# Mutating a nanobody against a cupin domain-containing protein

The target is a cupin domain-containing protein from Pseudomonadota.

Target sequence: MFSQYDPKKVEWRRVTDPSCTAFHVEFDYSLLGYDLPSQRLDMMLRYVNQGHCRRHRHRASTMTLVLEGEQHLDEFQPGGTTKRIVRKAGDYAIAPVDALPHDEWGGENGGTVIYSLHAPDGIIFEYFNEDMTETWTTSIEEFVASWEKGSVYGWQPEAAGRRNVRAGPRPVTGGARNSPGPVRPG

Starting nanobody, numbered sequentially along the chain: QVKLEESGGGLVQAGRSLRLSCAASEHIEDYYLVGWFRQAPGKERESVAVISNLIDRKSYADSVKGRFTISRDNAKKTLYLQMNSLKPEDTAVYYCAALKDMFDGDISWGQGTQVTVSS

Computed backbone of the complex, before any changes:
Amino acid sequence: MFSQYDPKKVEWRRVTDPSCTAFHVEFDYSLLGYDLPSQRLDMMLRYVNQGHCRRHRHRASTMTLVLEGEQHLDEFQPGGTTKRIVRKAGDYAIAPVDALPHDEWGGENGGTVIYSLHAPDGIIFEYFNEDMTETWTTSIEEFVASWEKGSVYGWQPEAAGRRNVRAGPRPVTGGARNSPGPVRPG
Amino acid sequence: QVKLEESGGGLVQAGRSLRLSCAASEHIEDYYLVGWFRQAPGKERESVAVISNLIDRKSYADSVKGRFTISRDNAKKTLYLQMNSLKPEDTAVYYCAALKDMFDGDISWGQGTQVTVSS
């Protein structure tokens, strides 16, 4: 049985992080499916408003397919250099567990990717602060719980069954000059 | 960012107990993660005990399982670490930490409280 990709039927949720001052954090994500016994999770990301994901590494083995636009990665190499990777619509890649840390965005025009993740220890992502002196991880269970319960603080899903009363943040159609949020001591 | 203040550290003999407290400026029960970390001289900071509030799960370092218990008192905005059967290798500065959301924010740290376990 096959399903057709239809971005109008995807339940997108917007993430922002005003505490990150190095770059503008903003993207959409969607949980497509998961299976805890097999430690698998499939998700989509959509890069919007020239925003980035928060700096992270994939702890899970990750299949990537670019559905629309582009995926740009700055991958941090041993020794302090970076490697730029650009994937375009139709491109497929697979990476083993414990990939190098990267910055991730959609370039000038954005993009949409699907990830299929397999995490033998249940951990899918490890996030970093800007200078990479602090880290935290997210498990499949935590990702699923976040999706099922909604945002913990300060964020409301755009697609949640809202009534006619205004609620939650609105998507931003911004240029490259959006101001970052205040600096937070770590 | 939440302000965190540890207390309850000190000098204690091996085999005895100590309870650390972390007073928070905000309600921490809806934070994604709260926990205790420690740093011994010349070592990197390590996780000791963490509550994932999102999935209601407590996790402990192998070296402290069965001896330490993490808990919180929501009315008092306080995180606790009960440390039993203390060993000299538990000597470290202990830090309270909180992370508000899985995607949003940096880890907030307390200033630390010294625990010294003598033989």

All structures and binding effects described here were computed rather than measured.

1. Y31N+M102I gave a far poorer predicted binder than the starting design. In the nanobody's CDR1, Tyr31 had only grazed target Tyr153, whereas Met102 in CDR3 had made a backbone hydrogen bond to target Trp136 and rested against Thr138, Phe143 and Ser146. The mutant could not be placed reliably on the target, so the loss could not be traced to either mutation.

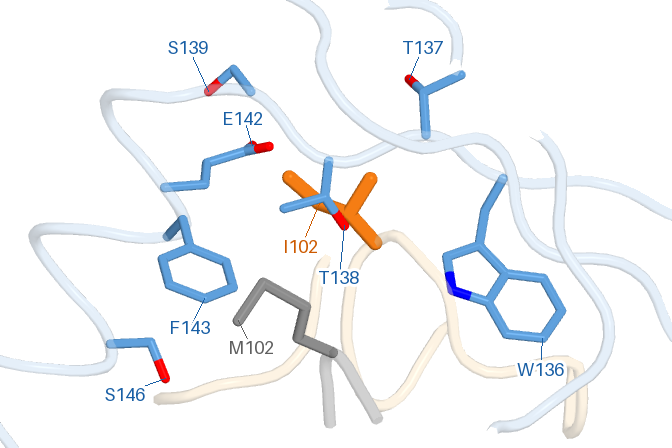
M102I overlaid on the earlier pose near target Trp136, Thr138, Phe143 and Ser146, with the old side chain gray, the new one orange and target residues blue. Dashes in these pictures mark polar contacts in a single prediction; some don't hold up in repeat predictions, and the text doesn't count them.

2. With H27G+R57E, the modelled interface deteriorated sharply. Binder His27 in CDR1 had no lasting contact, but Arg57 in CDR2 had formed a salt bridge with target Glu141. No dependable pose emerged. A glutamate at 57 would face a like charge, a plausible cause, although glycine could also have loosened CDR1.

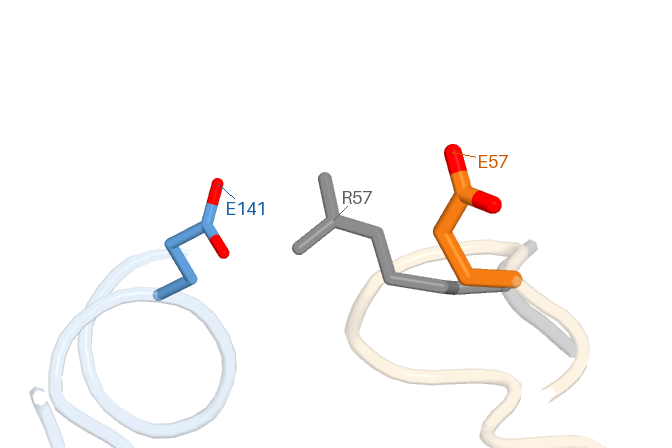
R57E overlaid on the earlier pose beside target Glu141.

3. The I55L+L99I mutant was a poorer predicted binder. Binder Ile55 in CDR2 had lain against target Glu141 and Glu142, and Leu99 in CDR3 against target Trp136. Both mutations preserved size and hydrophobicity, yet the binding mode became uncertain, suggesting that side-chain branching mattered at one or both sites.

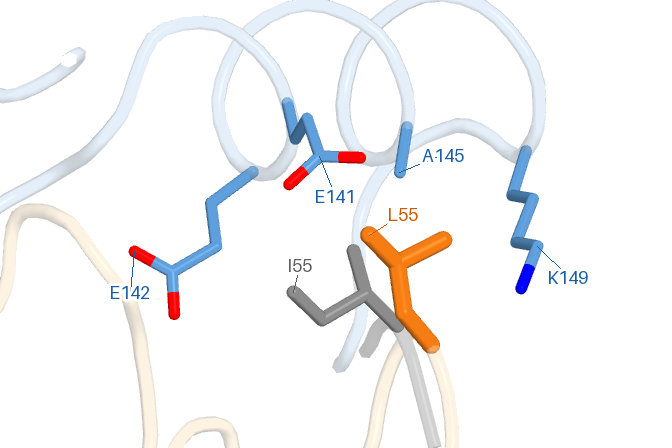
I55L overlaid on the earlier pose among target Glu141, Glu142, Ala145 and Lys149.

4. R57L+D101N made a much poorer predicted binder. Leucine could not replace binder Arg57's salt bridge to target Glu141, while asparagine removed the charge of CDR3 Asp101, which had skimmed target Ser151, Val152 and Tyr153. The mutant found no convincing pose. As in mutant 2, losing the salt bridge was a likely, unproven cause.

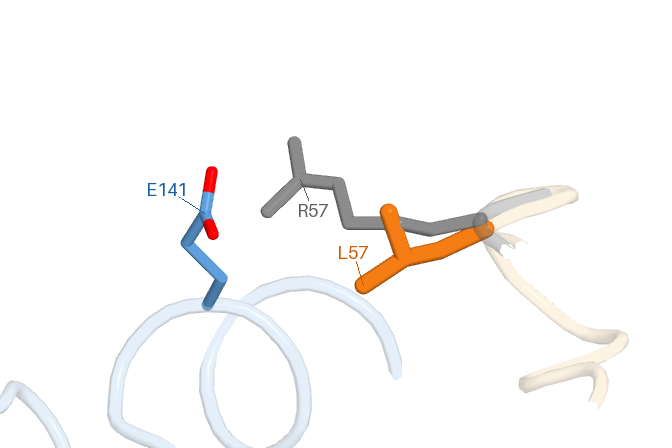
R57L overlaid on the earlier pose beside target Glu141.

5. L99T+K100N caused the modelled interface to deteriorate severely. These CDR3 residues had leaned on target aromatic rings, Leu99 on Trp136 and Lys100 on Tyr153. Shorter polar side chains would offer the rings less hydrocarbon surface, which may explain why the complex could not be modelled with confidence. The starting sequence remained the best design so far.

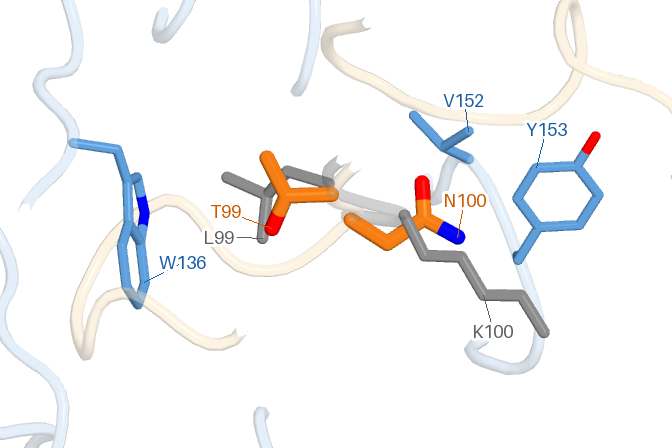
L99T+K100N overlaid on the earlier pose near target Trp136, Val152 and Tyr153.

6. M102I+D104T produced a better predicted binder and became the best design so far. Binder Ile102 kept methionine's contacts with target Thr138, Phe143 and Ser146, though not the backbone hydrogen bond to Trp136. Also in CDR3, Asp104 had sat close to the like charge of target Asp17; neutral threonine kept the contact, presumably without the repulsion. Neither mutation was tested alone, but isoleucine at 102, also present in mutant 1, was evidently tolerable in this pairing.

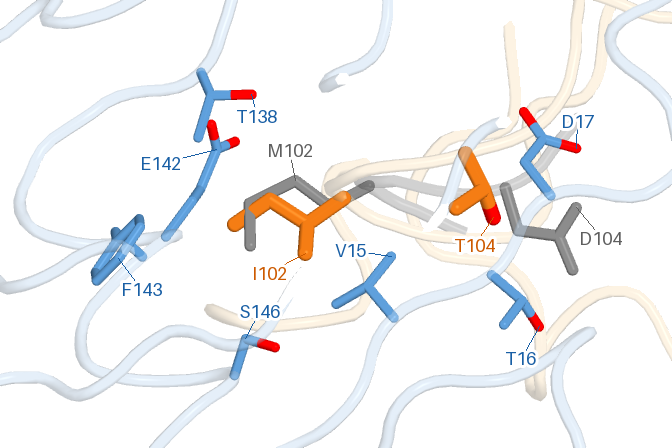
M102I+D104T with target Asp17, Thr138, Phe143 and Ser146.

7. Y32N+D101Y was a poorer predicted binder than mutant 6. Binder Tyr32 in CDR1 had hydrogen-bonded to target Thr138, Glu142 and the Thr137 backbone; the shorter asparagine merely brushed Tyr153. Binder Tyr101 met target Val152, where aspartate had met Tyr153. The nanobody shifted, and its Ile102 left target Phe143. Losing Tyr32's hydrogen bonds probably contributed.

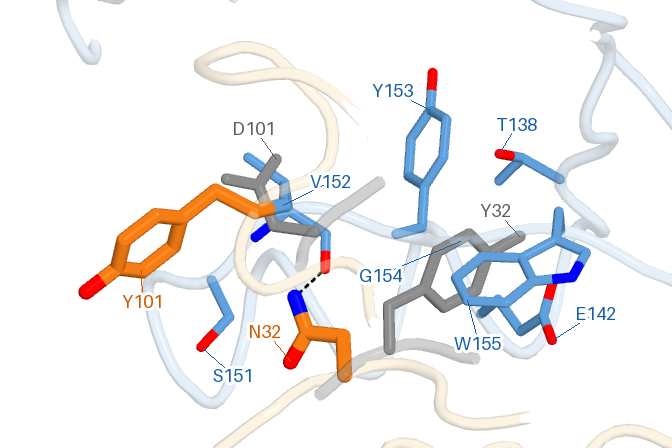
Y32N+D101Y with target Thr138, Glu142, Val152 and Tyr153.

8. The modelled interface deteriorated greatly with D30N+L54F. Binder Asp30 in CDR1 had only marginal contact with target Tyr153. Leu54 in CDR2 had fitted against target Glu142 and Ser146, its backbone hydrogen-bonded to Lys149. Phenylalanine may have been too bulky against this helix, but without a trustworthy pose that remained conjecture.

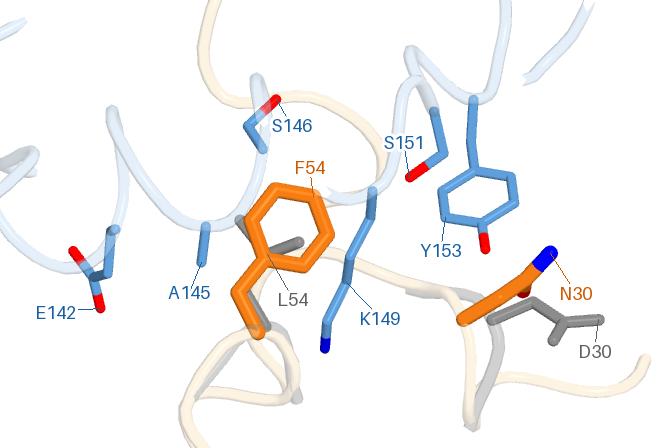
D30N+L54F overlaid on the earlier pose near target Glu142, Ser146, Lys149 and Tyr153.

9. L33V+S52N yielded a far better predicted binder, replacing mutant 6 as the best design so far. In CDR1, Leu33 had hardly reached target Glu142, whereas Val33 settled against target Trp136. In CDR2, Asn52 retained serine's hydrogen bond to Glu142. The pose shifted: binder Asp56 gained a salt bridge to target Lys149, and binder Tyr32 lost its hydrogen bond to Thr138. The new hydrophobic contact and charge pair plausibly outweighed that loss, with credit belonging to the mutations jointly.

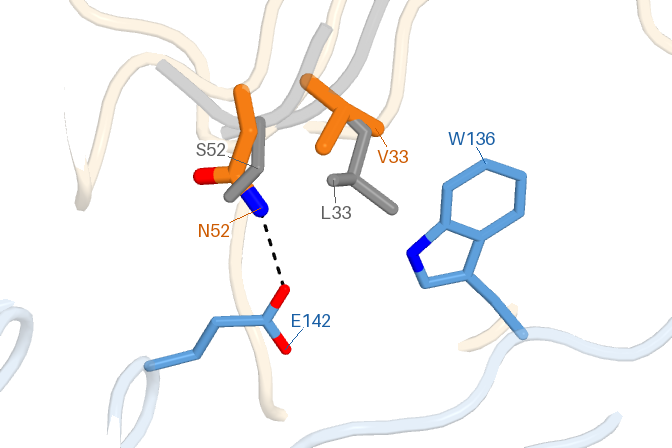
L33V+S52N with target Trp136 and Glu142.

10. V33L+K100G was a much poorer predicted binder than mutant 9. The restored binder Leu33 lost Trp136 and only grazed target Ser179, while Gly100 gave up lysine's contacts with target Val152 and Tyr153. As the nanobody moved, its Tyr32 lost the hydrogen bond to the Thr137 backbone, and its Leu54 and Asp56 lost their bonds to target Lys149. The effects thus spread well beyond the mutated sites.

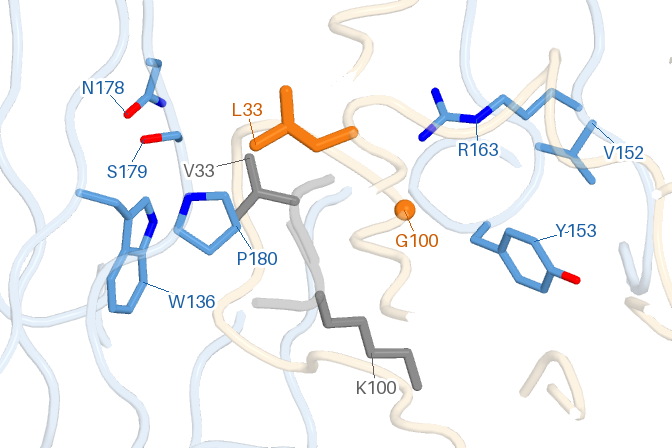
V33L+K100G with target Trp136, Val152, Tyr153 and Ser179.

11. With Y31S+N52S, the modelled interface deteriorated markedly. Binder Tyr31 had no persistent target contact, and Asn52 had hydrogen-bonded to target Glu142, as serine had earlier. The contacts therefore did not explain why the pose became unreliable. Tyr31, also replaced in mutant 1, might have helped shape CDR1.

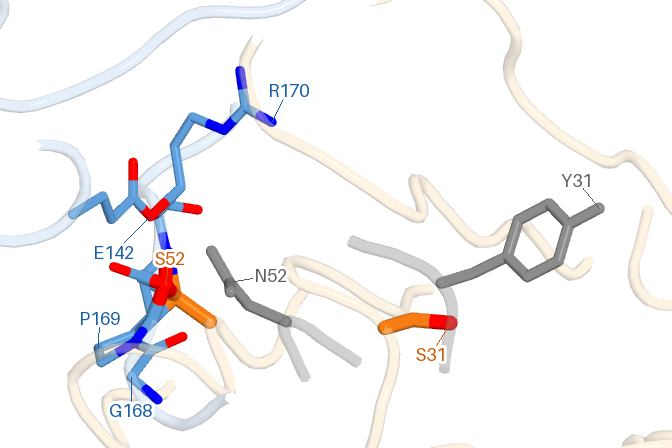
Y31S+N52S with target Glu142, Gly168, Pro169 and Arg170.

12. N52S+K100G also gave a far poorer predicted binder. Binder Ser52 still hydrogen-bonded to target Glu142, but Gly100 again lost Val152 and Tyr153. Binder Tyr31 picked up target Trp155, while the salt bridge from binder Asp56 to Lys149 disappeared. Together with mutants 5 and 10, this suggested a need for lysine's long side chain at 100, although each carried a second mutation.

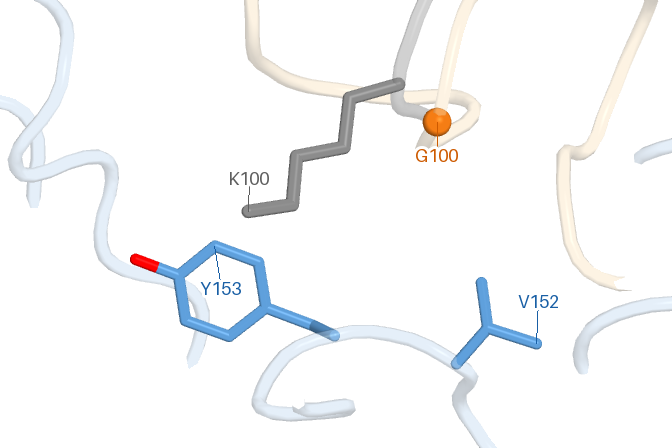
K100G beside target Val152 and Tyr153.

13. I55R+I107Y led to a steep deterioration of the modelled interface. Binder Ile55 had rested on target Glu141 and Glu142, and Ile107 in CDR3 had lightly touched target Glu134 and Trp136. Arginine might seem suited to the glutamates, yet no credible pose resulted. As in mutant 3, isoleucine's shape at 55 may have mattered, or tyrosine may have crowded position 107.

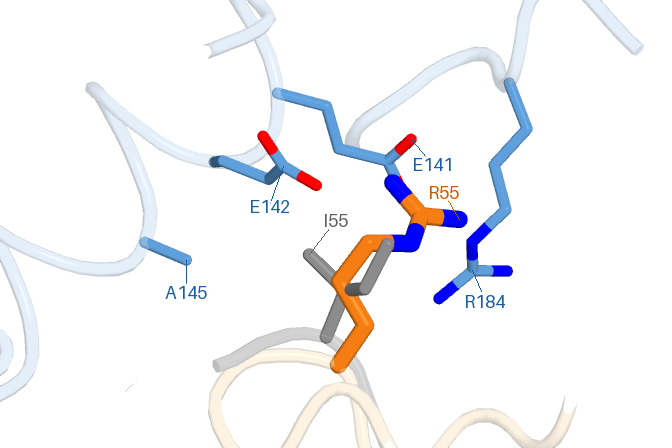
I55R overlaid on the earlier pose near target Glu141, Glu142, Ala145 and Arg184.

14. The Y32S+I102L mutant was a poorer predicted binder. Binder Tyr32 had hydrogen-bonded to target Trp136, Glu142 and the Thr137 backbone; in the shifted pose, serine only skimmed Gly154. Binder Leu102 contacted target Thr138 and Glu142 but lacked isoleucine's contacts with Phe143 and Ser146 and its backbone hydrogen bond to Thr138. Either loss could have been responsible.

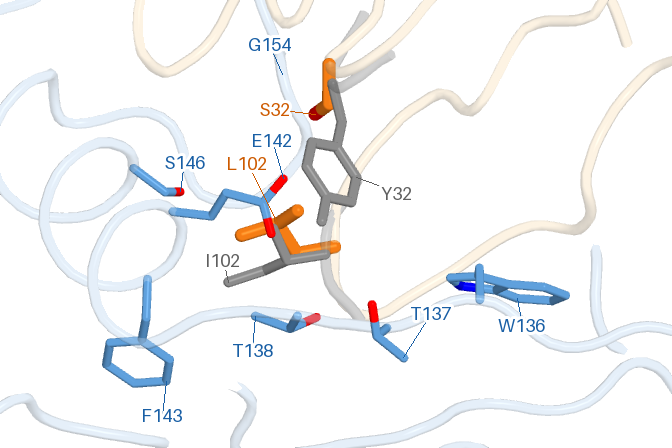
Y32S+I102L with target Trp136, Thr137, Thr138, Glu142, Phe143, Ser146 and Gly154.

15. For N52Y+D101L, the modelled interface deteriorated. Binder Tyr52 lost asparagine's hydrogen bond to target Glu142. Binder Asp101 had hydrogen-bonded to target Ser151 and the Val152 and Tyr153 backbone, which leucine's side chain could not do; it lay against Gly154 instead. The pose shifted, pulling binder Ile102 from target Phe143 and binder Phe103 from target Phe27. New hydrogen bonds, from binder Tyr32 to Thr138 and binder Thr104 to Asp17, apparently did not compensate.

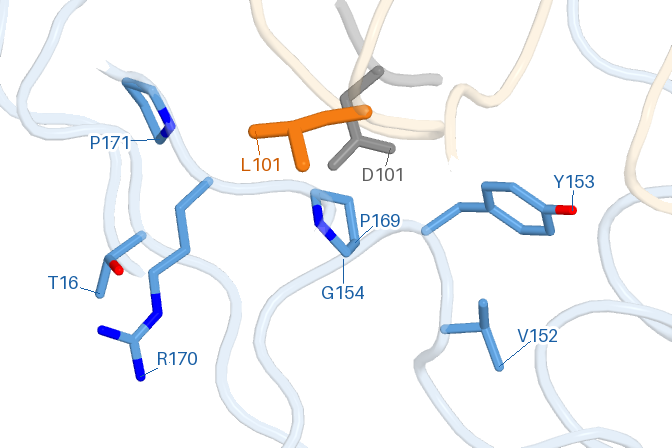
D101L with target Val152, Tyr153 and Gly154.

The best design overall was mutant 9, carrying L33V+S52N+M102I+D104T. It was a far better predicted binder than the start, with a confidently modelled interface.

Final sequence: QVKLEESGGGLVQAGRSLRLSCAASEHIEDYYVVGWFRQAPGKERESVAVINNLIDRKSYADSVKGRFTISRDNAKKTLYLQMNSLKPEDTAVYYCAALKDIFTGDISWGQGTQVTVSS

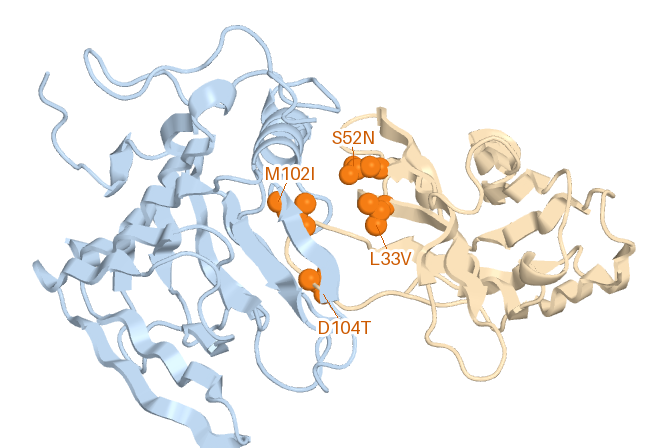
The whole final complex, with the target pale blue, the binder pale orange and side chains that differ from the start as orange spheres.

For this target, the predictions favored well-fitted hydrophobic side chains: binder Val33, Phe37 and Leu99 around target Trp136, Leu54 and Ile55 along the Glu141–Ser146 helix, Ile102 against Thr138 and Phe143, and Phe103 against target Val15, Phe27 and Tyr29. Binder Lys100 supplied a long side chain beside target Val152 and Tyr153.

They also favored hydrogen-bonding residues: binder Tyr32 and Asn52 at target Glu142, Asp101 at the Ser151–Tyr153 loop, neutral Thr104 at target Arg54 and Trp109 at Glu134. Complementary charges paired binder Arg57 with Glu141, Asp56 with Lys149, Arg45 with Glu134 and Asp106 with target Arg54.

With the caution that mutations were always tested in pairs, the predictions argued against acidic residues facing target Asp17 or Glu141, shortening binder Tyr31, Tyr32 or Lys100, adding bulk at 52 or 54, replacing Asp101, and assuming that leucine and isoleucine are interchangeable.